Researcher: The target is the GmrSD restriction endonuclease domain-containing protein from Escherichia coli.

Target sequence: MSLLRKRRDKSKSLSQKSLIECLTCLERFHFRFNAICRLRPSGIDAKYSVLAVSLDKATNKRSIESTISEAIAYFSAKSPNEKVFNEAFVKNLFYTNKKASQRKLIMYIFERFEKKLRGTNELKLDLVSLEHIGAQSSFDSKVVGLMGNLLPLCFTLNESCKNDSLSKKINEYKKSNLKVVNEFIDEYSSNDEEWNAQKVQIRTLSMSAKAYNMI

Starting minibinder: MERAMLEFLRLLFRKEGSEEMLDFYIARYRGYADSDNPTARRQLEIFEELREEYRRARDSGDEDRFRYFR

This is the structural model for those sequences.
């Protein structure tokens, strides 16, 4: 019994690699196309149906891999380019206490960044809220909710930051164990630099480039 | 629920998938699905349905029949 099941496990190395490539392609496509760019799927259902028929008819490894290659080629070509993605990332992601519907998507992006920086999937972002680096009460309302003005921060540290200037907030940020927070501190460690709308926009575009390539 | 995507993924996982891979993608998509994006919710539901199909086959002793012949 167990030896026969282990025989199937040995066939996994090439087919699982192709499967992982396909699933990675699909995840990336749907994140870029659906989640961020909010593009309407034209012909995607029909393509999935064609691919399913091809996969059902595939009777050997070559034909299975050919179907997988066709899927990857199609979704890669259909994927928005980086310019389109960056414009959508800036336009479509916004979080304030009054505009909170994107909170969970923004947390998902931060979690993916954190796991990439840690090199492990073991950390959960429990008890984490979204900190506004430039305070909601005083910052430019058009940019205050952009990704570039946000950090994931545990609730108690977020409460300790209040509406303080960035130079004061950095002392609280240094208490965080999150690598995304430490990356921010390393990049903006100068306490002499004023946090402003232009820096928010620059950071938002930097984060968009990371999201396009990492997720 | 997007039926064409479900059918493609079902066939794909029946060729070479595993429950561990389904668990990994469900965990990944759960955070994504909690956004206000309804497409993300449908994608998570597809992976969860597929995992339930896999678990039923495993628990009934039909796991080998779950996989297609190559």
């Amino acid at each position: 019994m167990s030896l026969l099941r282990k025989r199937r496990d040995k066939s996994k190395s090439l087919s699982q690699k192709s499967l992982i490539e396909c699933l990675t392609c699909l995840e990336r496509f749907h994140f870029r196309f659906n989640a961020i760019c909010r593009l309407r799927p034209s012909g995607i259902d029909a393509k999935y149906s064609v691919l399913a028929v091809s996969l059902d008819k595939a009777t050997n490894k070559r034909s299975i891999e050919s179907t997988i290659s066709e899927a990857i080629a199609y979704f890669s070509a259909k994927s928005p380019n980086e310019k389109v993605f960056n414009e959508a990332f800036v336009k479509n992601l916004f979080y304030t206490n009054k505009k909170a519907s994107q909170r969970k998507l923004i947390m998902y992006i931060f979690e993916r960044f954190e796991k990439k920086l840690r090199g492990t999937n073991e950390l959960k972002l429990d008890l984490v809220s979204l900190e506004h680096i430039g305070a909601q009460s005083s910052f430019d309302s058009k940019v205050v909710g952009l990704m570039g003005n946000l950090l994931p921060l545990c609730f108690t540290l977020n409460e300790s930051c209040k509406n303080d200037s960035l130079s004061k907030k950095i002392n609280e940020y240094k208490k965080s164990n999150l690598k995304v927070v430490n990356e921010f501190i390393d990049e903006y460690s100068s306490n002499d630099e004023e946090w402003n709308a232009q820096k928010v926009q620059i950071r938002t575009l930097s984060m968009s480039a990371k999201a396009y390539n990492m997720i | 629920m997007e039926r064409a995507m479900l059918e493609f993924l079902r066939l794909l996982f029946r060729k070479e998938g595993s429950e561990e891979m389904l668990d990994f993608y469900i965990a990944r998509y759960r955070g994504y699905a909690d956004s206000d994006n309804p497409t993300a919710r449908r994608q998570l539901e597809i992976f969860e349905e597929l995992r339930e199909e896999y678990r039923r086959a495993r628990d009934s002793g039909d796991e080998d029949r779950f996989r297609y012949f190559r």

Modeller: All structures and binding outcomes here are predicted, not measured.

Researcher: The first trial pairs the binder mutations F8G and S35M. What happens?

Modeller: F8, in helix 1, nestles among target C22, L26, Y48, L51, A52 and L55, while loop residue S35 touches target L105. The pair ranks far lower than the starting design, and no binding arrangement is predicted with confidence. Emptying a hydrophobic pocket is the likely cause, though S35M is not tested separately.

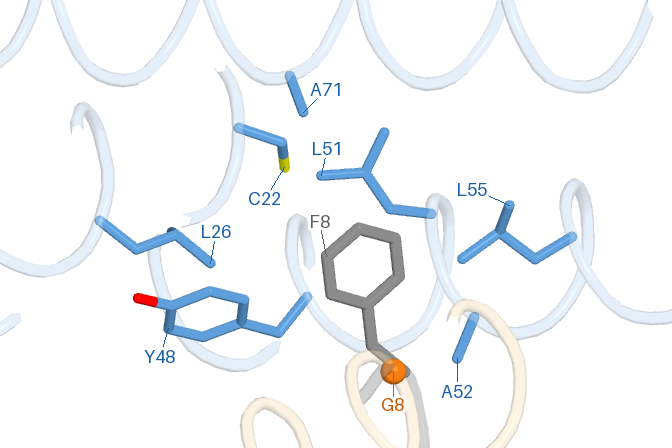
F8G beside target C22, L26, Y48 and L55, with the old side chain gray, the new residue orange and target residues blue. In every panel, a dashed line is a polar contact in that particular model; the text follows the consensus of the predictions, so the two can differ.

Researcher: What about F13Y in helix 1?

Modeller: F13 rests against target L23. Tyrosine ranks far lower. It finds no lasting partner, the binder shifts, and binder E63 loses its salt bridge to target R5. The added hydroxyl may be unwelcome beside a leucine.

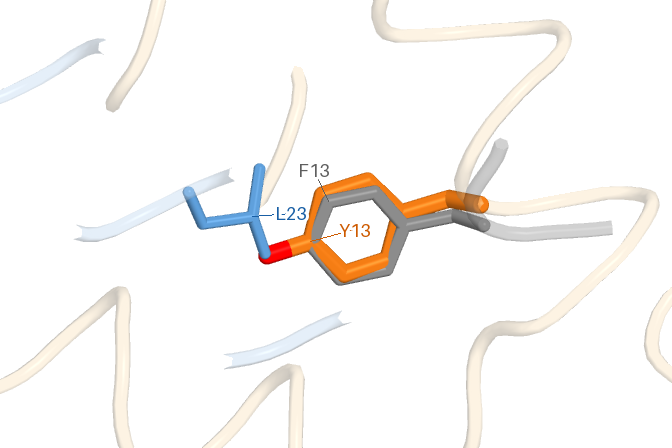
F13Y next to target L23.

Researcher: And E16K, in the loop after that helix?

Modeller: E16 touches and hydrogen-bonds to target S15. The charge reversal ranks higher and becomes the parent sequence. Lysine lies against target S15 and L19, and binder Y32 gains contact with target F31. Lysine's longer hydrocarbon stem plausibly suits the leucine.

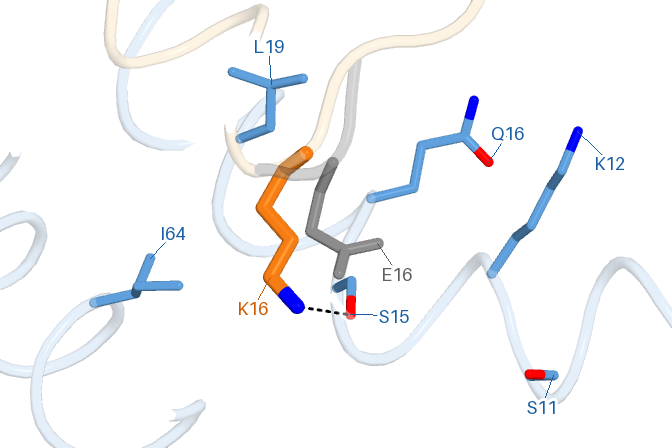
E16K among target S15, Q16 and L19.

Researcher: How does L11V fare on that background?

Modeller: L11, in helix 1, covers target A52, L55 and D56. With valine the design ranks lower. The A52 contact disappears, as does the one between binder L12 and target I68. Valine seems too short to span this patch.

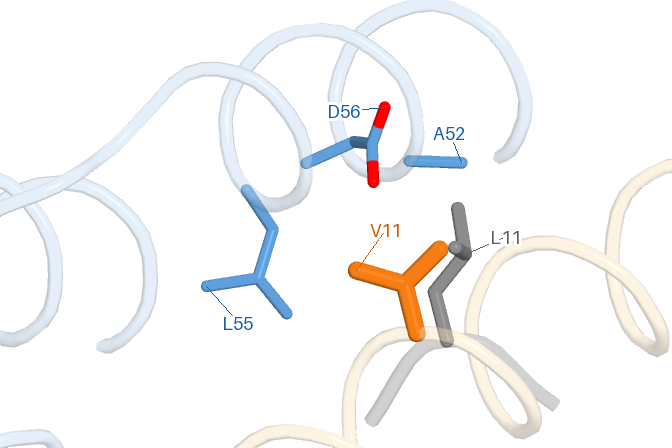
L11V facing target A52, L55 and D56.

Researcher: What do M5A and F13V do together?

Modeller: Both sit in helix 1, M5 against target H30 and Y48, and F13 against target L23. This trial ranks far lower. Alanine retains only Y48 and valine loses hold of the target, although binder D34 gains a salt bridge to target K104. Reduced hydrophobic coverage probably hurts, but either mutation could be responsible.

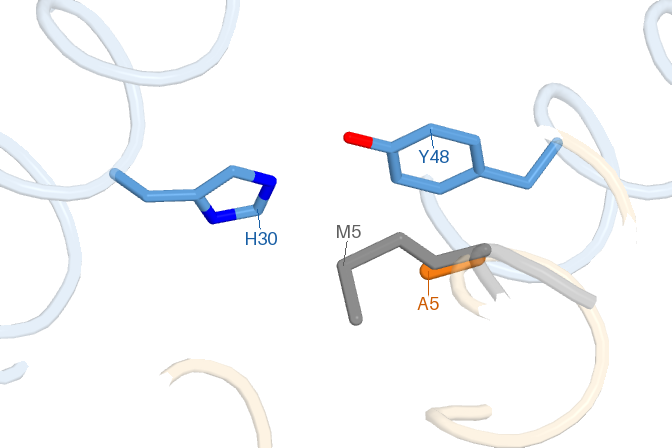
M5A with target H30 and Y48.

Researcher: And A4V, near the start of helix 1?

Modeller: A4 sits against target D45, Y48 and S49. Valine ranks far lower than the parent sequence. It keeps Y48 and S49, but the binder moves and its Y32 leaves target F31. There may be too little room for a branched side chain.

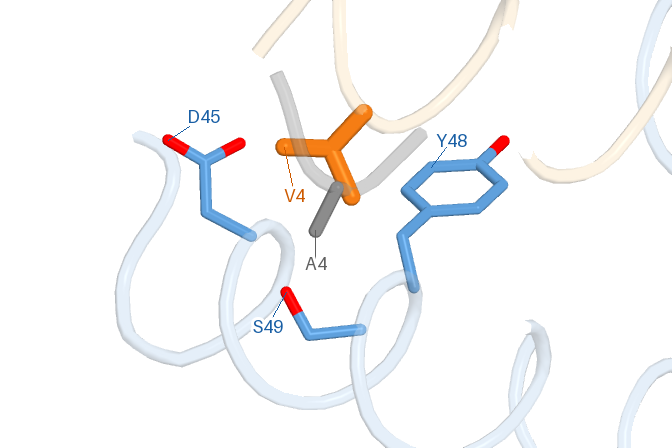
A4V against target D45, Y48 and S49.

Researcher: What does Y68P do in helix 4?

Modeller: Y68 touches target T59. The ranking is essentially unchanged, and the mutation is not kept. Proline makes no persistent contact, suggesting that the tyrosine adds little and that the chain's end tolerates a helix breaker.

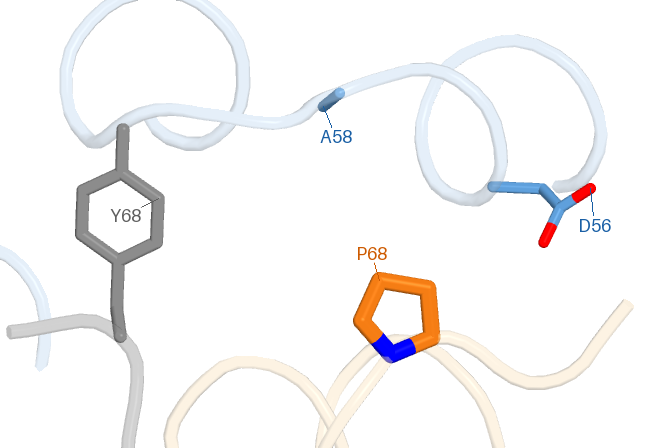
Y68P near target D56 and A58, with the old binder overlaid on the new pose.

Researcher: What about F8R on its own?

Modeller: F8 fills the largely hydrophobic pocket around target L26, Y48 and L55. Arginine ranks far lower, and the binder cannot be placed reliably. Burying a charge there is probably costly, and this time position 8 alone is responsible.

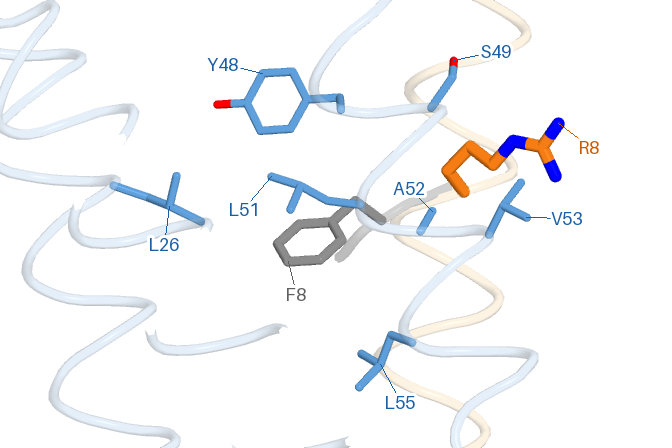
F8R amid target L26, Y48, L51, A52 and L55.

Researcher: How about Y29F in helix 2?

Modeller: Y29 leans on target E27. Without its hydroxyl, the design ranks lower. The ring still meets E27, but the binder repositions, gaining some contacts while its Y32, S35 and T39 part from target F31, L105 and H30, respectively. The hydroxyl may help set the binder's orientation.

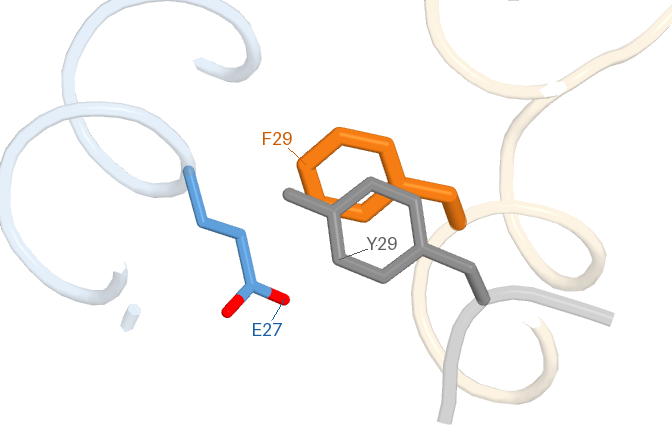
Y29F alongside target E27.

Researcher: And Q43N in helix 3?

Modeller: Q43 only grazes target H30. Asparagine ranks higher and joins E16K in the parent sequence. It settles against H30 and hydrogen-bonds to target N34. The binder readjusts, its Y29 gaining a hydrogen bond to H30 while its K15 loses one to the backbone of target A58. The shorter amide apparently fits this polar patch better.

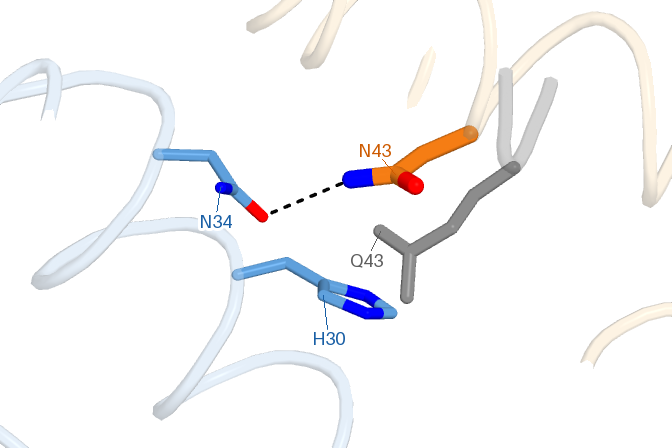
Q43N beside target H30 and N34, with the old binder overlaid on the new pose.

Researcher: What follows from L9Q in helix 1?

Modeller: L9 just brushes target L23 and L26. The mutant ranks far lower. Glutamine contacts L26, but the binder is displaced and its Y29 separates from target H30. A polar amide may sit poorly beside these leucines, even where contact is light.

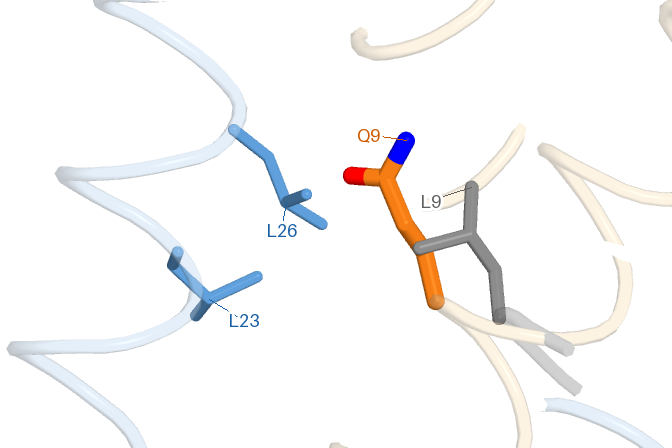
L9Q near target L23 and L26.

Researcher: What about N43H?

Modeller: N43 touches target H30 and hydrogen-bonds to target N34. Histidine ranks far lower. It stays against H30, but the N34 bond goes, along with the bond from binder Y29 to H30. Like glutamine, it probably has the wrong reach for this network.

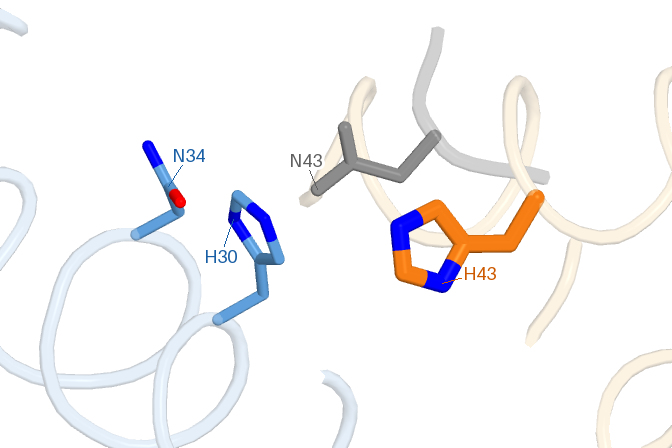
N43H with target H30 and N34.

Researcher: And F66V in helix 4?

Modeller: F66 has no consistent partner on the target. The result is roughly a tie, so the parent sequence stays. Valine merely skims target R7, which suggests a peripheral position.

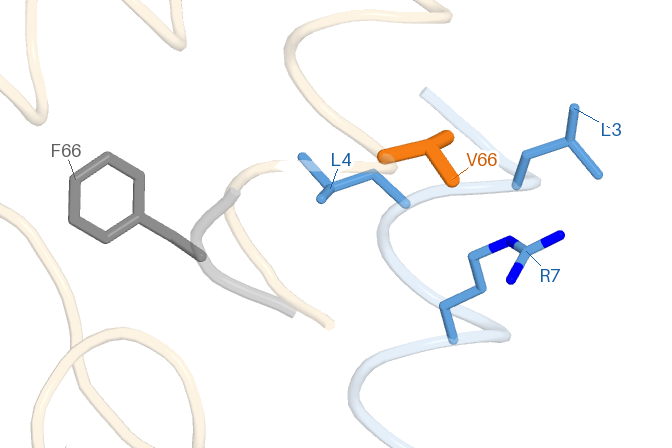
F66V near target L3, L4 and R7, with the old binder overlaid on the new pose.

Researcher: How does Y25L in helix 2 compare?

Modeller: Y25 lies over target L23. Leucine ranks far lower. It still reaches L23, but hydrogen bonds rearrange elsewhere, with losses between binder Y29 and target H30, binder Y32 and target E27, and the backbone of binder D36 and target R38. The aromatic ring may keep helix 2 properly seated.

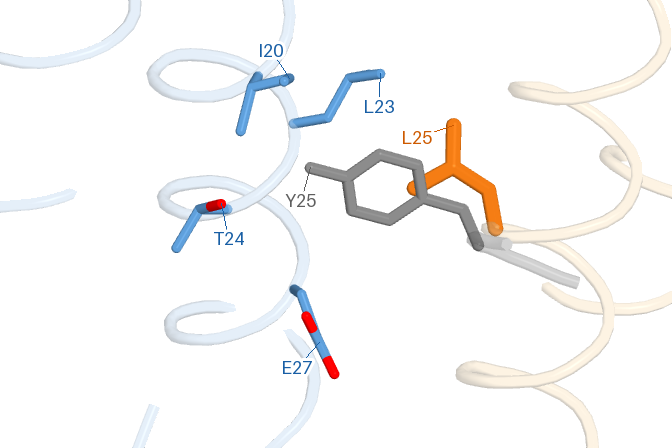
Y25L facing target I20, L23, T24 and E27.

Researcher: What about Y29L combined with Y68G?

Modeller: Y29 now touches target E27 and H30, hydrogen-bonding to the latter, while Y68 has no stable contact. Together the mutations rank far lower. Neither new residue engages the target, and binder M5 also loses H30. Y29L is the likelier culprit, given the earlier tolerance of Y68P, but this trial does not isolate it.

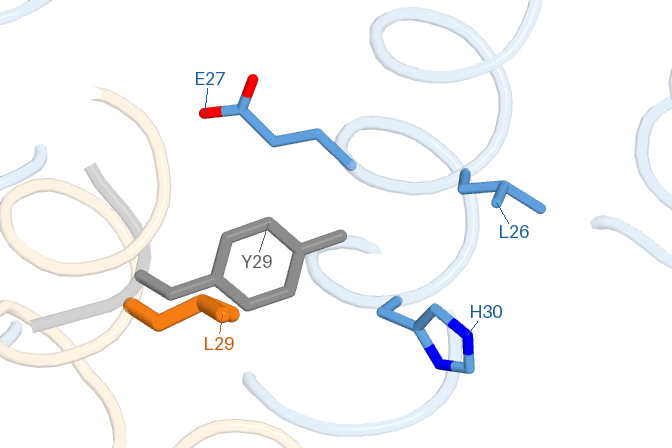
Y29L beside target L26, E27 and H30.

Researcher: And A4G with Y32M?

Modeller: A4 meets target D45, Y48 and S49. Y32, in helix 2, hydrogen-bonds to target E27 and rests on target F31, A35 and Y108. The combination ranks higher, and both mutations enter the parent sequence. The glycine backbone hydrogen-bonds to D45, while methionine gives up E27 but keeps F31, A35 and Y108. Binder R28 also reaches Y108, and binder T39 hydrogen-bonds to target N34. Glycine may allow a closer approach and methionine a more flexible fit, but neither can be credited alone.

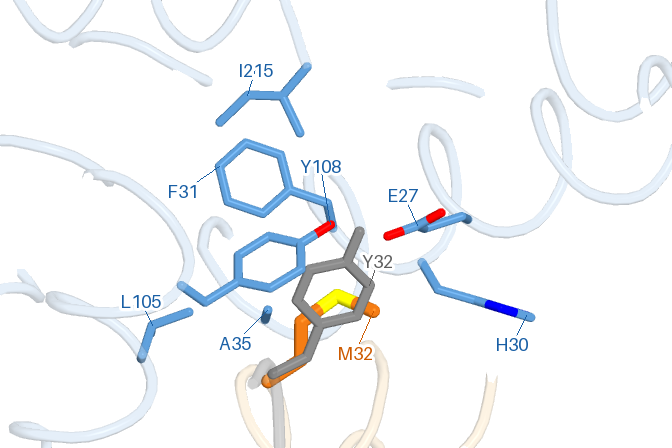
Y32M among target E27, F31, A35 and Y108.

Researcher: What does K15L do at the end of helix 1?

Modeller: K15 lies along target L14, L55 and I64. Leucine ranks about level with the parent sequence and is not adopted. It keeps those partners and adds target K12 and a backbone hydrogen bond to target R8, while binder R28 loses target Y108. Hydrocarbon contact may matter more here than charge.

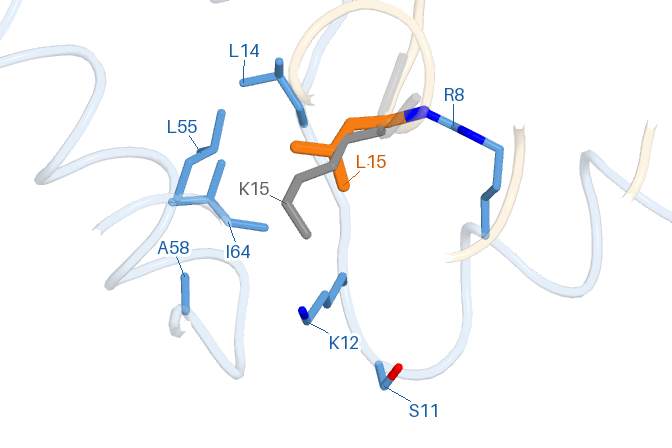
K15L surrounded by target R8, K12, L14, L55 and I64.

Researcher: Which design is best overall?

Modeller: The one carrying A4G, E16K, Y32M and Q43N. It ranks far higher than the start, and its interface is predicted with confidence.

Final sequence: MERGMLEFLRLLFRKKGSEEMLDFYIARYRGMADSDNPTARRNLEIFEELREEYRRARDSGDEDRFRYFR

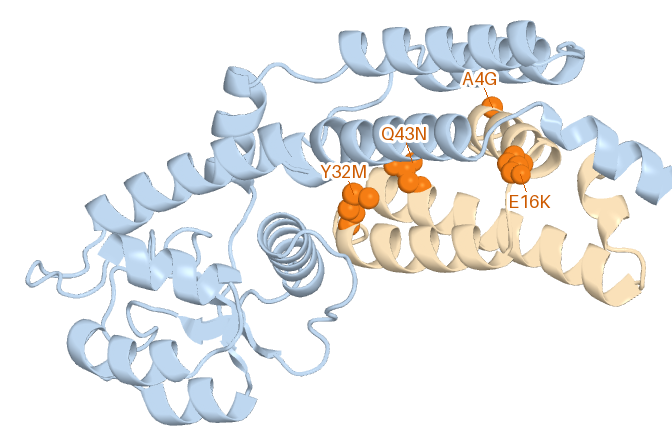
The final complex, with the target pale blue, the binder pale orange and the changes A4G, E16K, Y32M and Q43N as orange spheres.

Researcher: What does this target want from a binder?

Modeller: The predictions favor a hydrophobic face on helix 1, with F8 in the pocket around target Y48 and L55, leucines at 9 and 11, and probably M5. Near target L23, they prefer phenylalanine at binder position 13 and tyrosine at 25. Position 4 does best small, and lysine beats glutamate at 16.

Around target H30 and N34, they favor well-placed hydrogen bonds from binder Y29 and N43. Methionine at 32, tested only alongside glycine at 4, appears to suit target F31, A35 and Y108.

For predicted binding, avoid a charge at binder position 8 and probably a cavity there too, added polarity at 9 or 13, valine at 4 or 11, leucine at 25, loss of the hydroxyl at 29, and a larger side chain at 43. Positions 15, 66 and 68 tolerate the single mutations tried, without clear gain.